Building an antibody against a DUF600 family protein

The surface this antibody covers is a stretch of beta strands, where hydrophobic side chains lie among charged ones, together with an acidic edge and a tail ending in prolines and a tryptophan. It belongs to a DUF600 family protein from an unclassified Agarivorans, and the sequence may represent just one domain. All structures and outcomes here are model predictions, and none comes from an experiment.

The target sequence: MDQNSVELLQKIFEIIDSDLSSKGFDYLRFEYSCLRWDGLGMKECSLTFHDDEGLHEDCSIEDHKIHFLFDDLHREMKDRGEDWKSCFIIFEQGKVKTRFGYEENPPPW

The starting antibody Fv: VH: EVKLLESGPGLVAPSESLSITCTISGFSLTSNAVSWIRQPPGKGLEWLGVITSGGGTYFNSLFKSRLSITRDNSKSQVFLEMDSLQTDDTAMYYCAKVRFGAGLDYWGQGTSVTVSS VL: EIVMTQSPKFMSTSIGDRVNITCKATQNVGSYVTWYQQKPGQSPQALIFLADFRETGVPARFTGSGSGTDFTLTINNVKSEDLADYFCLQSYGYQATFGSGTKLEIK

Numbering runs sequentially along each chain. Each step makes replacements in the working design, the best so far, and is judged against it.

How would the antibody fare with aspartate in place of heavy Ser31 and phenylalanine in place of heavy Tyr58? Likely worse than the starting design, which stays. Ser31 hydrogen-bonds to target Asp58, whereas aspartate finds no steady partner, plausibly because the two acids repel. The phenylalanine still rests against target Trp109 and also reaches Pro108.

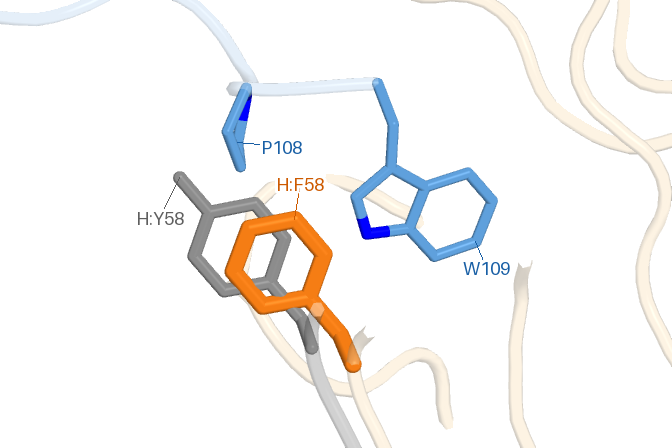
Phenylalanine (orange, new) in place of heavy Tyr58 (gray, old), with target Pro108 and Trp109 (blue). Each close-up shows one of several predicted models, with close polar atoms joined by dashes; the text counts only contacts that most of the models share.

Do arginines in place of heavy Lys97 and light Gly93 hold the target more firmly? No, far less firmly by prediction, and both are dropped. Lys97 forms a salt bridge with target Glu57, and Gly93 just grazes the tail. The new complex cannot be placed with confidence, so its contacts offer no explanation.

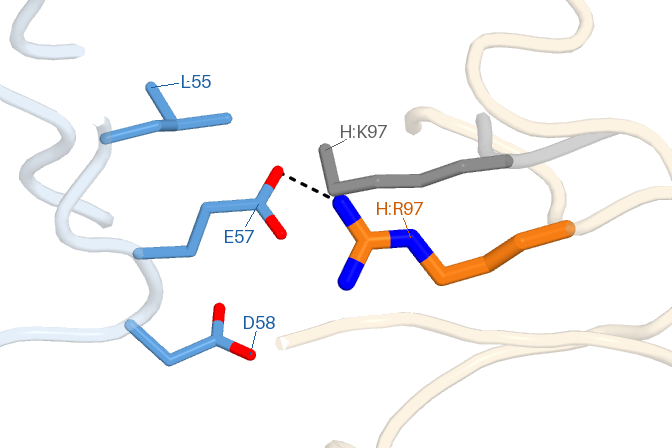
Arginine in place of heavy Lys97, near target Leu55, Glu57 and Asp58.

Would binding suffer with arginine in place of heavy Ser31 and valine in place of light Thr56? No, it is predicted to improve, and both enter the working design. In heavy CDR1, arginine turns the hydrogen bond to target Asp58 into a salt bridge, a natural fit for the acidic edge. Valine settles against target Arg29 and His50, where threonine only brushed Arg29. Either could contribute. Heavy Asp105, meanwhile, now lies close to the like charge of target Glu57.

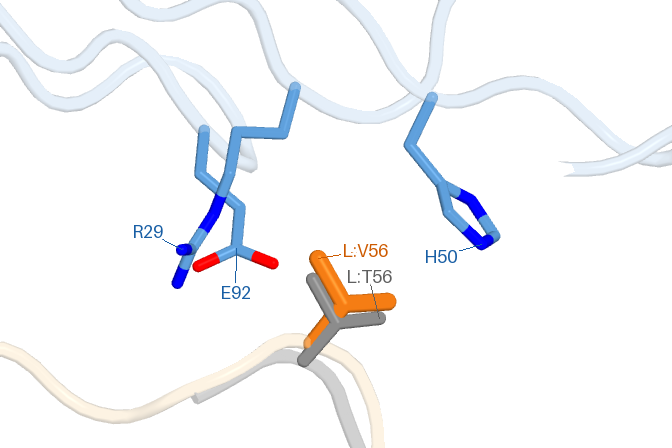
Valine in place of light Thr56, near target Arg29 and His50.

Are asparagine in place of light Gly30 and threonine in place of light Val56 a help or a hindrance? A large hindrance in the prediction, so neither stays. Asparagine leans on target Glu103, and threonine adds hydrogen bonds to target Arg29 and His50. Light Ser31 loses its hydrogen bond to target Arg99, but the contacts do not readily account for so large a drop.

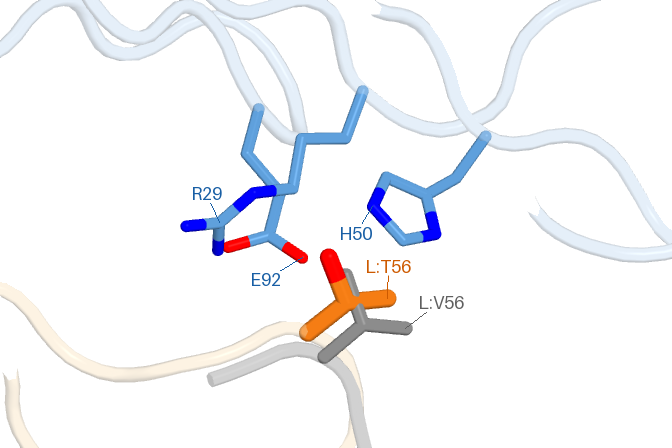
Threonine in place of light Val56, near target Arg29 and His50.

Is binding tighter, looser or the same with leucine in place of heavy Phe100 and glutamine in place of heavy Asp105? Tighter, the model predicts, and both CDR3 replacements are carried forward. Leucine keeps the ring's contacts with target Leu35 and Glu44, though not Ser46. Glutamine removes the negative charge beside target Glu57, which may relieve repulsion. Heavy Ser53 also gains a hydrogen bond to target Glu44.

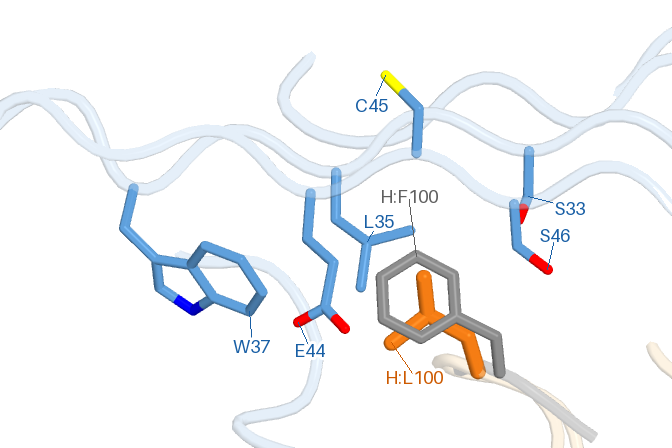
Leucine in place of heavy Phe100, near target Leu35, Glu44 and Ser46.

How would isoleucine in place of heavy Gly101 and tyrosine in place of light Leu50 fare? Likely far worse than the working design, which stands. Isoleucine presses on target Leu35 and Phe88, which glycine only skims, and tyrosine adds a hydrogen bond to target Ser86. Yet light Tyr32 loses Phe88, and light Ser31 loses target Arg99. The added bulk may displace well-seated neighbours.

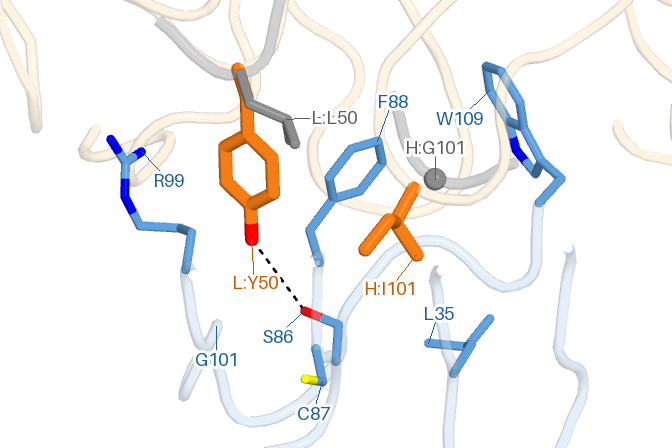
Isoleucine in place of heavy Gly101 and tyrosine in place of light Leu50, near target Leu35, Ser86 and Phe88.

Is the grip firmer with arginine in place of heavy Tyr58 and phenylalanine in place of light Leu50? No, it is expected to be much weaker, and the pair is discarded. Tyr58 lies against target Pro108 and Trp109, and Leu50 against target Phe88. No reliable arrangement emerges for the variant, although both rings tried at light position 50 now accompany large losses.

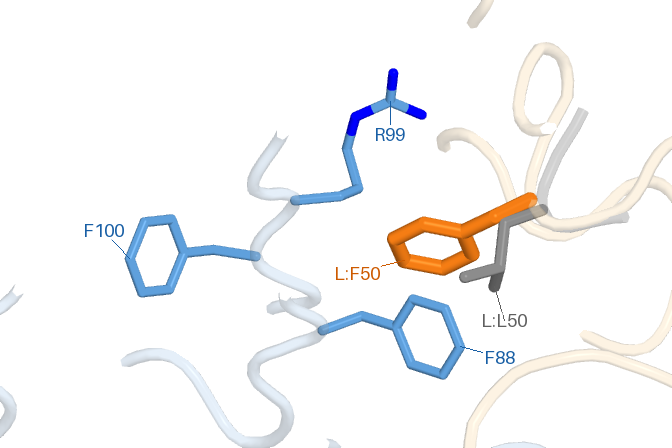
Phenylalanine in place of light Leu50, near target Phe88 and Arg99.

Would methionine in place of heavy Arg99 and arginine in place of light Tyr94 harm binding? Yes, badly, according to the prediction, so neither is kept. Methionine cannot make Arg99's salt bridge to target Glu31. The new arginine hardly reaches the tail, where Tyr94 packs against target Pro108 and hydrogen-bonds through its backbone to Trp109. Two separate anchors go at once.

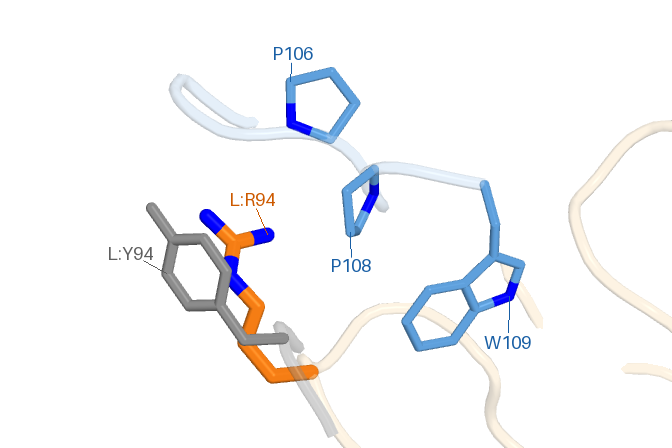
Arginine in place of light Tyr94, near target Pro108 and Trp109.

Do lysine in place of heavy Arg31 and histidine in place of light Tyr92 help or hinder? They are predicted to hinder, and are set aside. Lysine trades the salt bridge with target Asp58 for a hydrogen bond to its backbone. Histidine touches target Glu103, as tyrosine does. The lost bridge is a tempting explanation, but this pair cannot establish it.

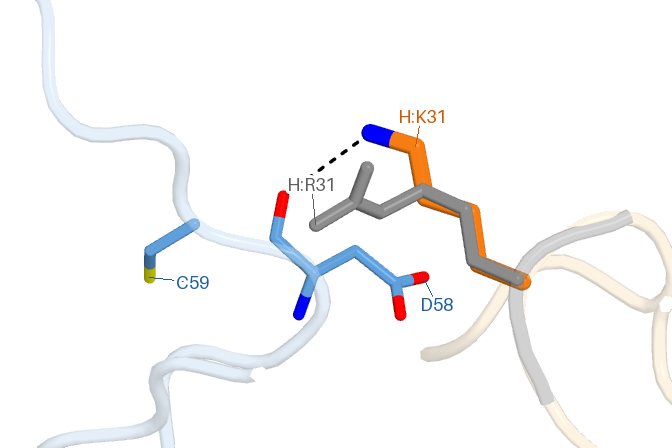
Lysine in place of heavy Arg31, near target Asp58 and Cys59.

Tighter, looser or the same with lysine in place of heavy Arg31 and threonine in place of light Val56? About the same in the model, so the working design is unchanged. Lysine again gives up the salt bridge, and threonine swaps valine's packing for a hydrogen bond to target Arg29. Neither that bridge nor the valine seems indispensable, which casts some suspicion on the histidine in the previous step.

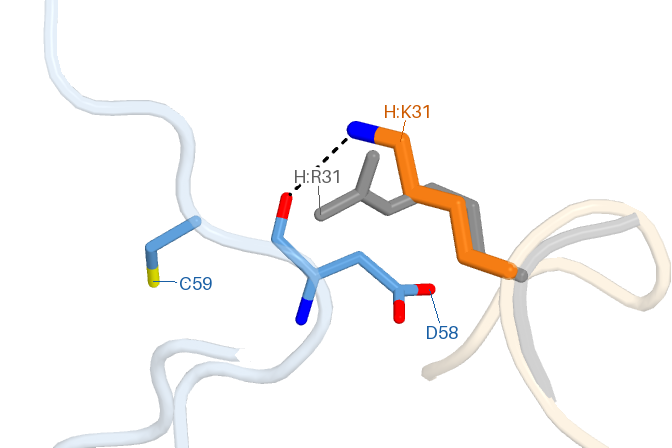
Lysine in place of heavy Arg31, beside target Asp58 and Cys59.

How would the antibody do with asparagine in place of light Tyr92 and leucine in place of light Gly93? Likely far worse, and both are left behind. Asparagine still meets target Glu103, while leucine only grazes target Trp109. Such small contact changes explain little. Light CDR3 may need glycine's backbone freedom, or the tyrosine ring, to hold its shape.

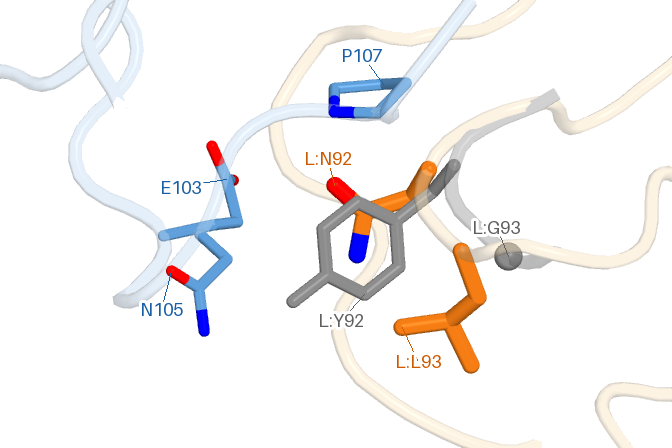
Asparagine in place of light Tyr92 and leucine in place of light Gly93, near target Glu103, Asn105 and Pro107.

Is the target held more firmly with asparagine in place of light Gly30 and tyrosine in place of light Arg54? Yes, the prediction is firmer, and both join the working design. Asparagine merely brushes target Glu103, and tyrosine keeps the backbone hydrogen bond to target Arg29. Removing a positive charge near target Arg29 and Lys97 might help, and heavy CDR1 shifts its hydrogen bonding toward target Glu57, but the cause is unclear. The same asparagine appeared in an earlier large loss, so its context seems to matter.

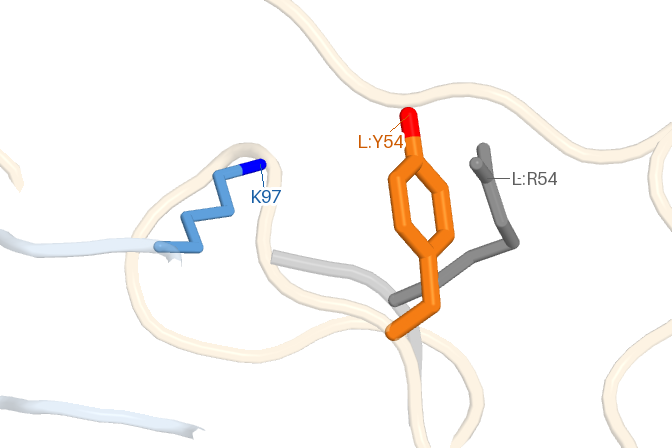
Tyrosine in place of light Arg54, near target Lys97.

Would binding suffer with valine in place of heavy Leu100 and histidine in place of light Tyr94? Yes, a steep decline is predicted, and neither is retained. Leucine by now spans target Ser33, Leu35, Glu44, Cys45 and Ser46, whereas the shorter valine reaches only Leu35. Histidine preserves tyrosine's contacts with the tail, so lost reach at heavy position 100 looks the likelier cause.

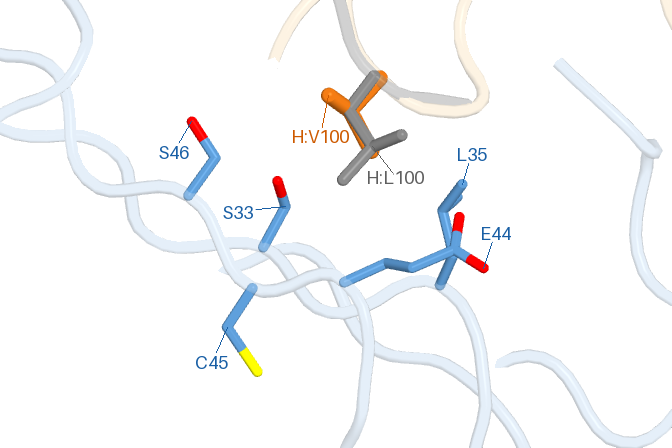
Valine in place of heavy Leu100, near target Ser33, Leu35, Glu44 and Ser46.

What is the verdict on serine in place of heavy Gly101 and threonine in place of light Ser31? A predicted hindrance, so the working design stays. Serine keeps glycine's backbone hydrogen bond to target Trp109 and adds a bond to the backbone of Pro107. Threonine keeps the hydrogen bond to target Arg99 and packs against it too. These local gains do not explain the loss, though heavy Ser53 does let go of target Glu44.

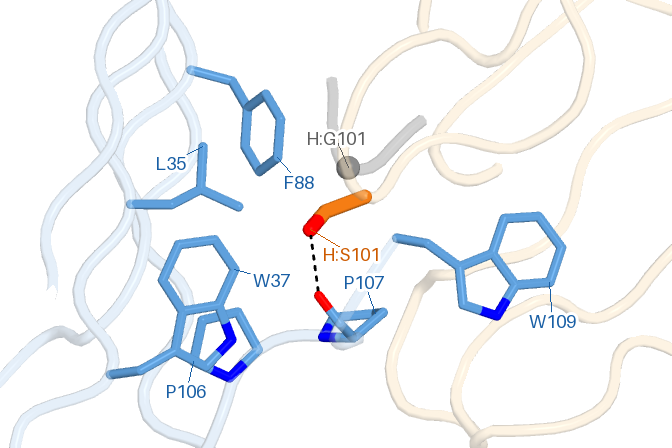
Serine in place of heavy Gly101, near target Pro107 and Trp109.

Do methionine in place of heavy Phe27 and valine in place of light Phe53 tighten or loosen binding? They are expected to loosen it greatly, and are dropped. Methionine scarcely reaches target Glu57, on which Phe27 rests. Light Phe53 covers target Ile90, Lys97, Thr98 and Arg99, while valine retains only Ile90. Losing these broad, flat rings probably leaves the surface poorly covered.

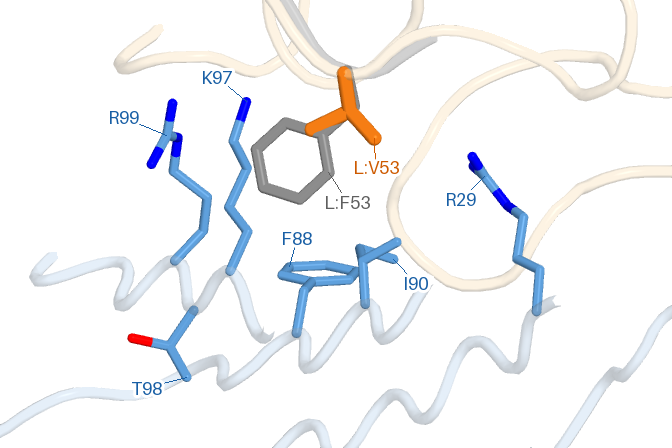
Valine in place of light Phe53, near target Ile90, Lys97, Thr98 and Arg99.

How would leucine in place of heavy Arg99 and threonine in place of light Val56 compare with the working design? Likely far worse, so neither is adopted. Leucine escapes the like charge of target Arg29 but forfeits the salt bridge to target Glu31, and threonine draws back from target Arg29 and His50. This threonine was tolerated once before, while both neutral replacements of heavy Arg99 accompany large losses, suggesting that its salt bridge matters.

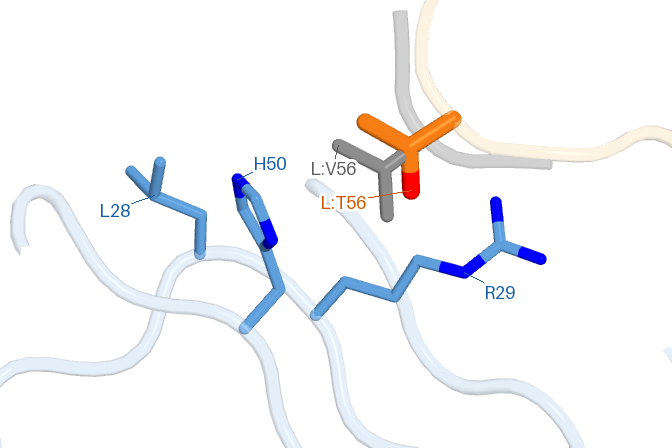
Threonine in place of light Val56, near target Leu28, Arg29 and His50.

Is the hold firmer with histidine in place of heavy Gln105 and leucine in place of light Gly93? No, it is computed to be far weaker, and both are discarded. Histidine, like glutamine, only skims the target near Leu55. Leucine makes no lasting contact, and heavy Tyr58 loses target Pro108. Every replacement of light Gly93 has come with a large loss, hinting at a role in loop shape, though none was made alone.

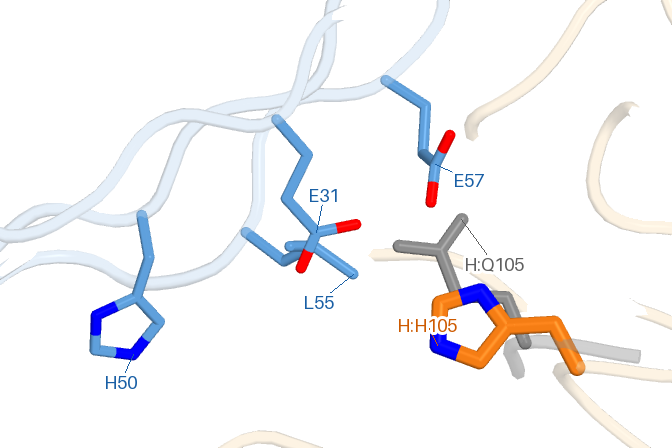
Histidine in place of heavy Gln105, near target His50, Leu55 and Glu57.

The best design overall carries heavy Arg31, Leu100 and Gln105 with light Asn30, Tyr54 and Val56. It is predicted to bind far better than the start, with a confidently modelled interface.

Its sequence: VH: EVKLLESGPGLVAPSESLSITCTISGFSLTRNAVSWIRQPPGKGLEWLGVITSGGGTYFNSLFKSRLSITRDNSKSQVFLEMDSLQTDDTAMYYCAKVRLGAGLQYWGQGTSVTVSS VL: EIVMTQSPKFMSTSIGDRVNITCKATQNVNSYVTWYQQKPGQSPQALIFLADFYEVGVPARFTGSGSGTDFTLTINNVKSEDLADYFCLQSYGYQATFGSGTKLEIK

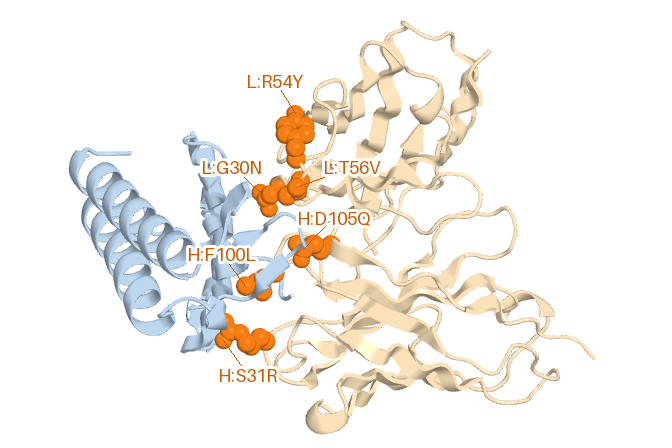
The whole final complex, with the target pale blue, the antibody pale orange and side chains that differ from the start as orange spheres.

What does this target want? With the caution that replacements always came in pairs, the predictions favor positive charge facing its acids: heavy Arg99 at target Glu31, and arginine or perhaps lysine at heavy position 31 by target Glu57 and Asp58. Across the strands, they favor leucine's reach at heavy position 100, light Leu50 on target Phe88, and light Phe53 over target Ile90, with light Asp52 pairing with target Lys97 and Arg99. The target's tail is cradled by aromatic rings, including heavy Trp47 and Tyr58 and light Tyr92 and Tyr94.

The predictions lean against acids at heavy positions 31 and 105, rings at light position 50, shorter side chains at heavy 100 or light 53, and replacing the glycines at heavy 101 and light 93. On this surface, an extra contact is no assurance of better predicted binding.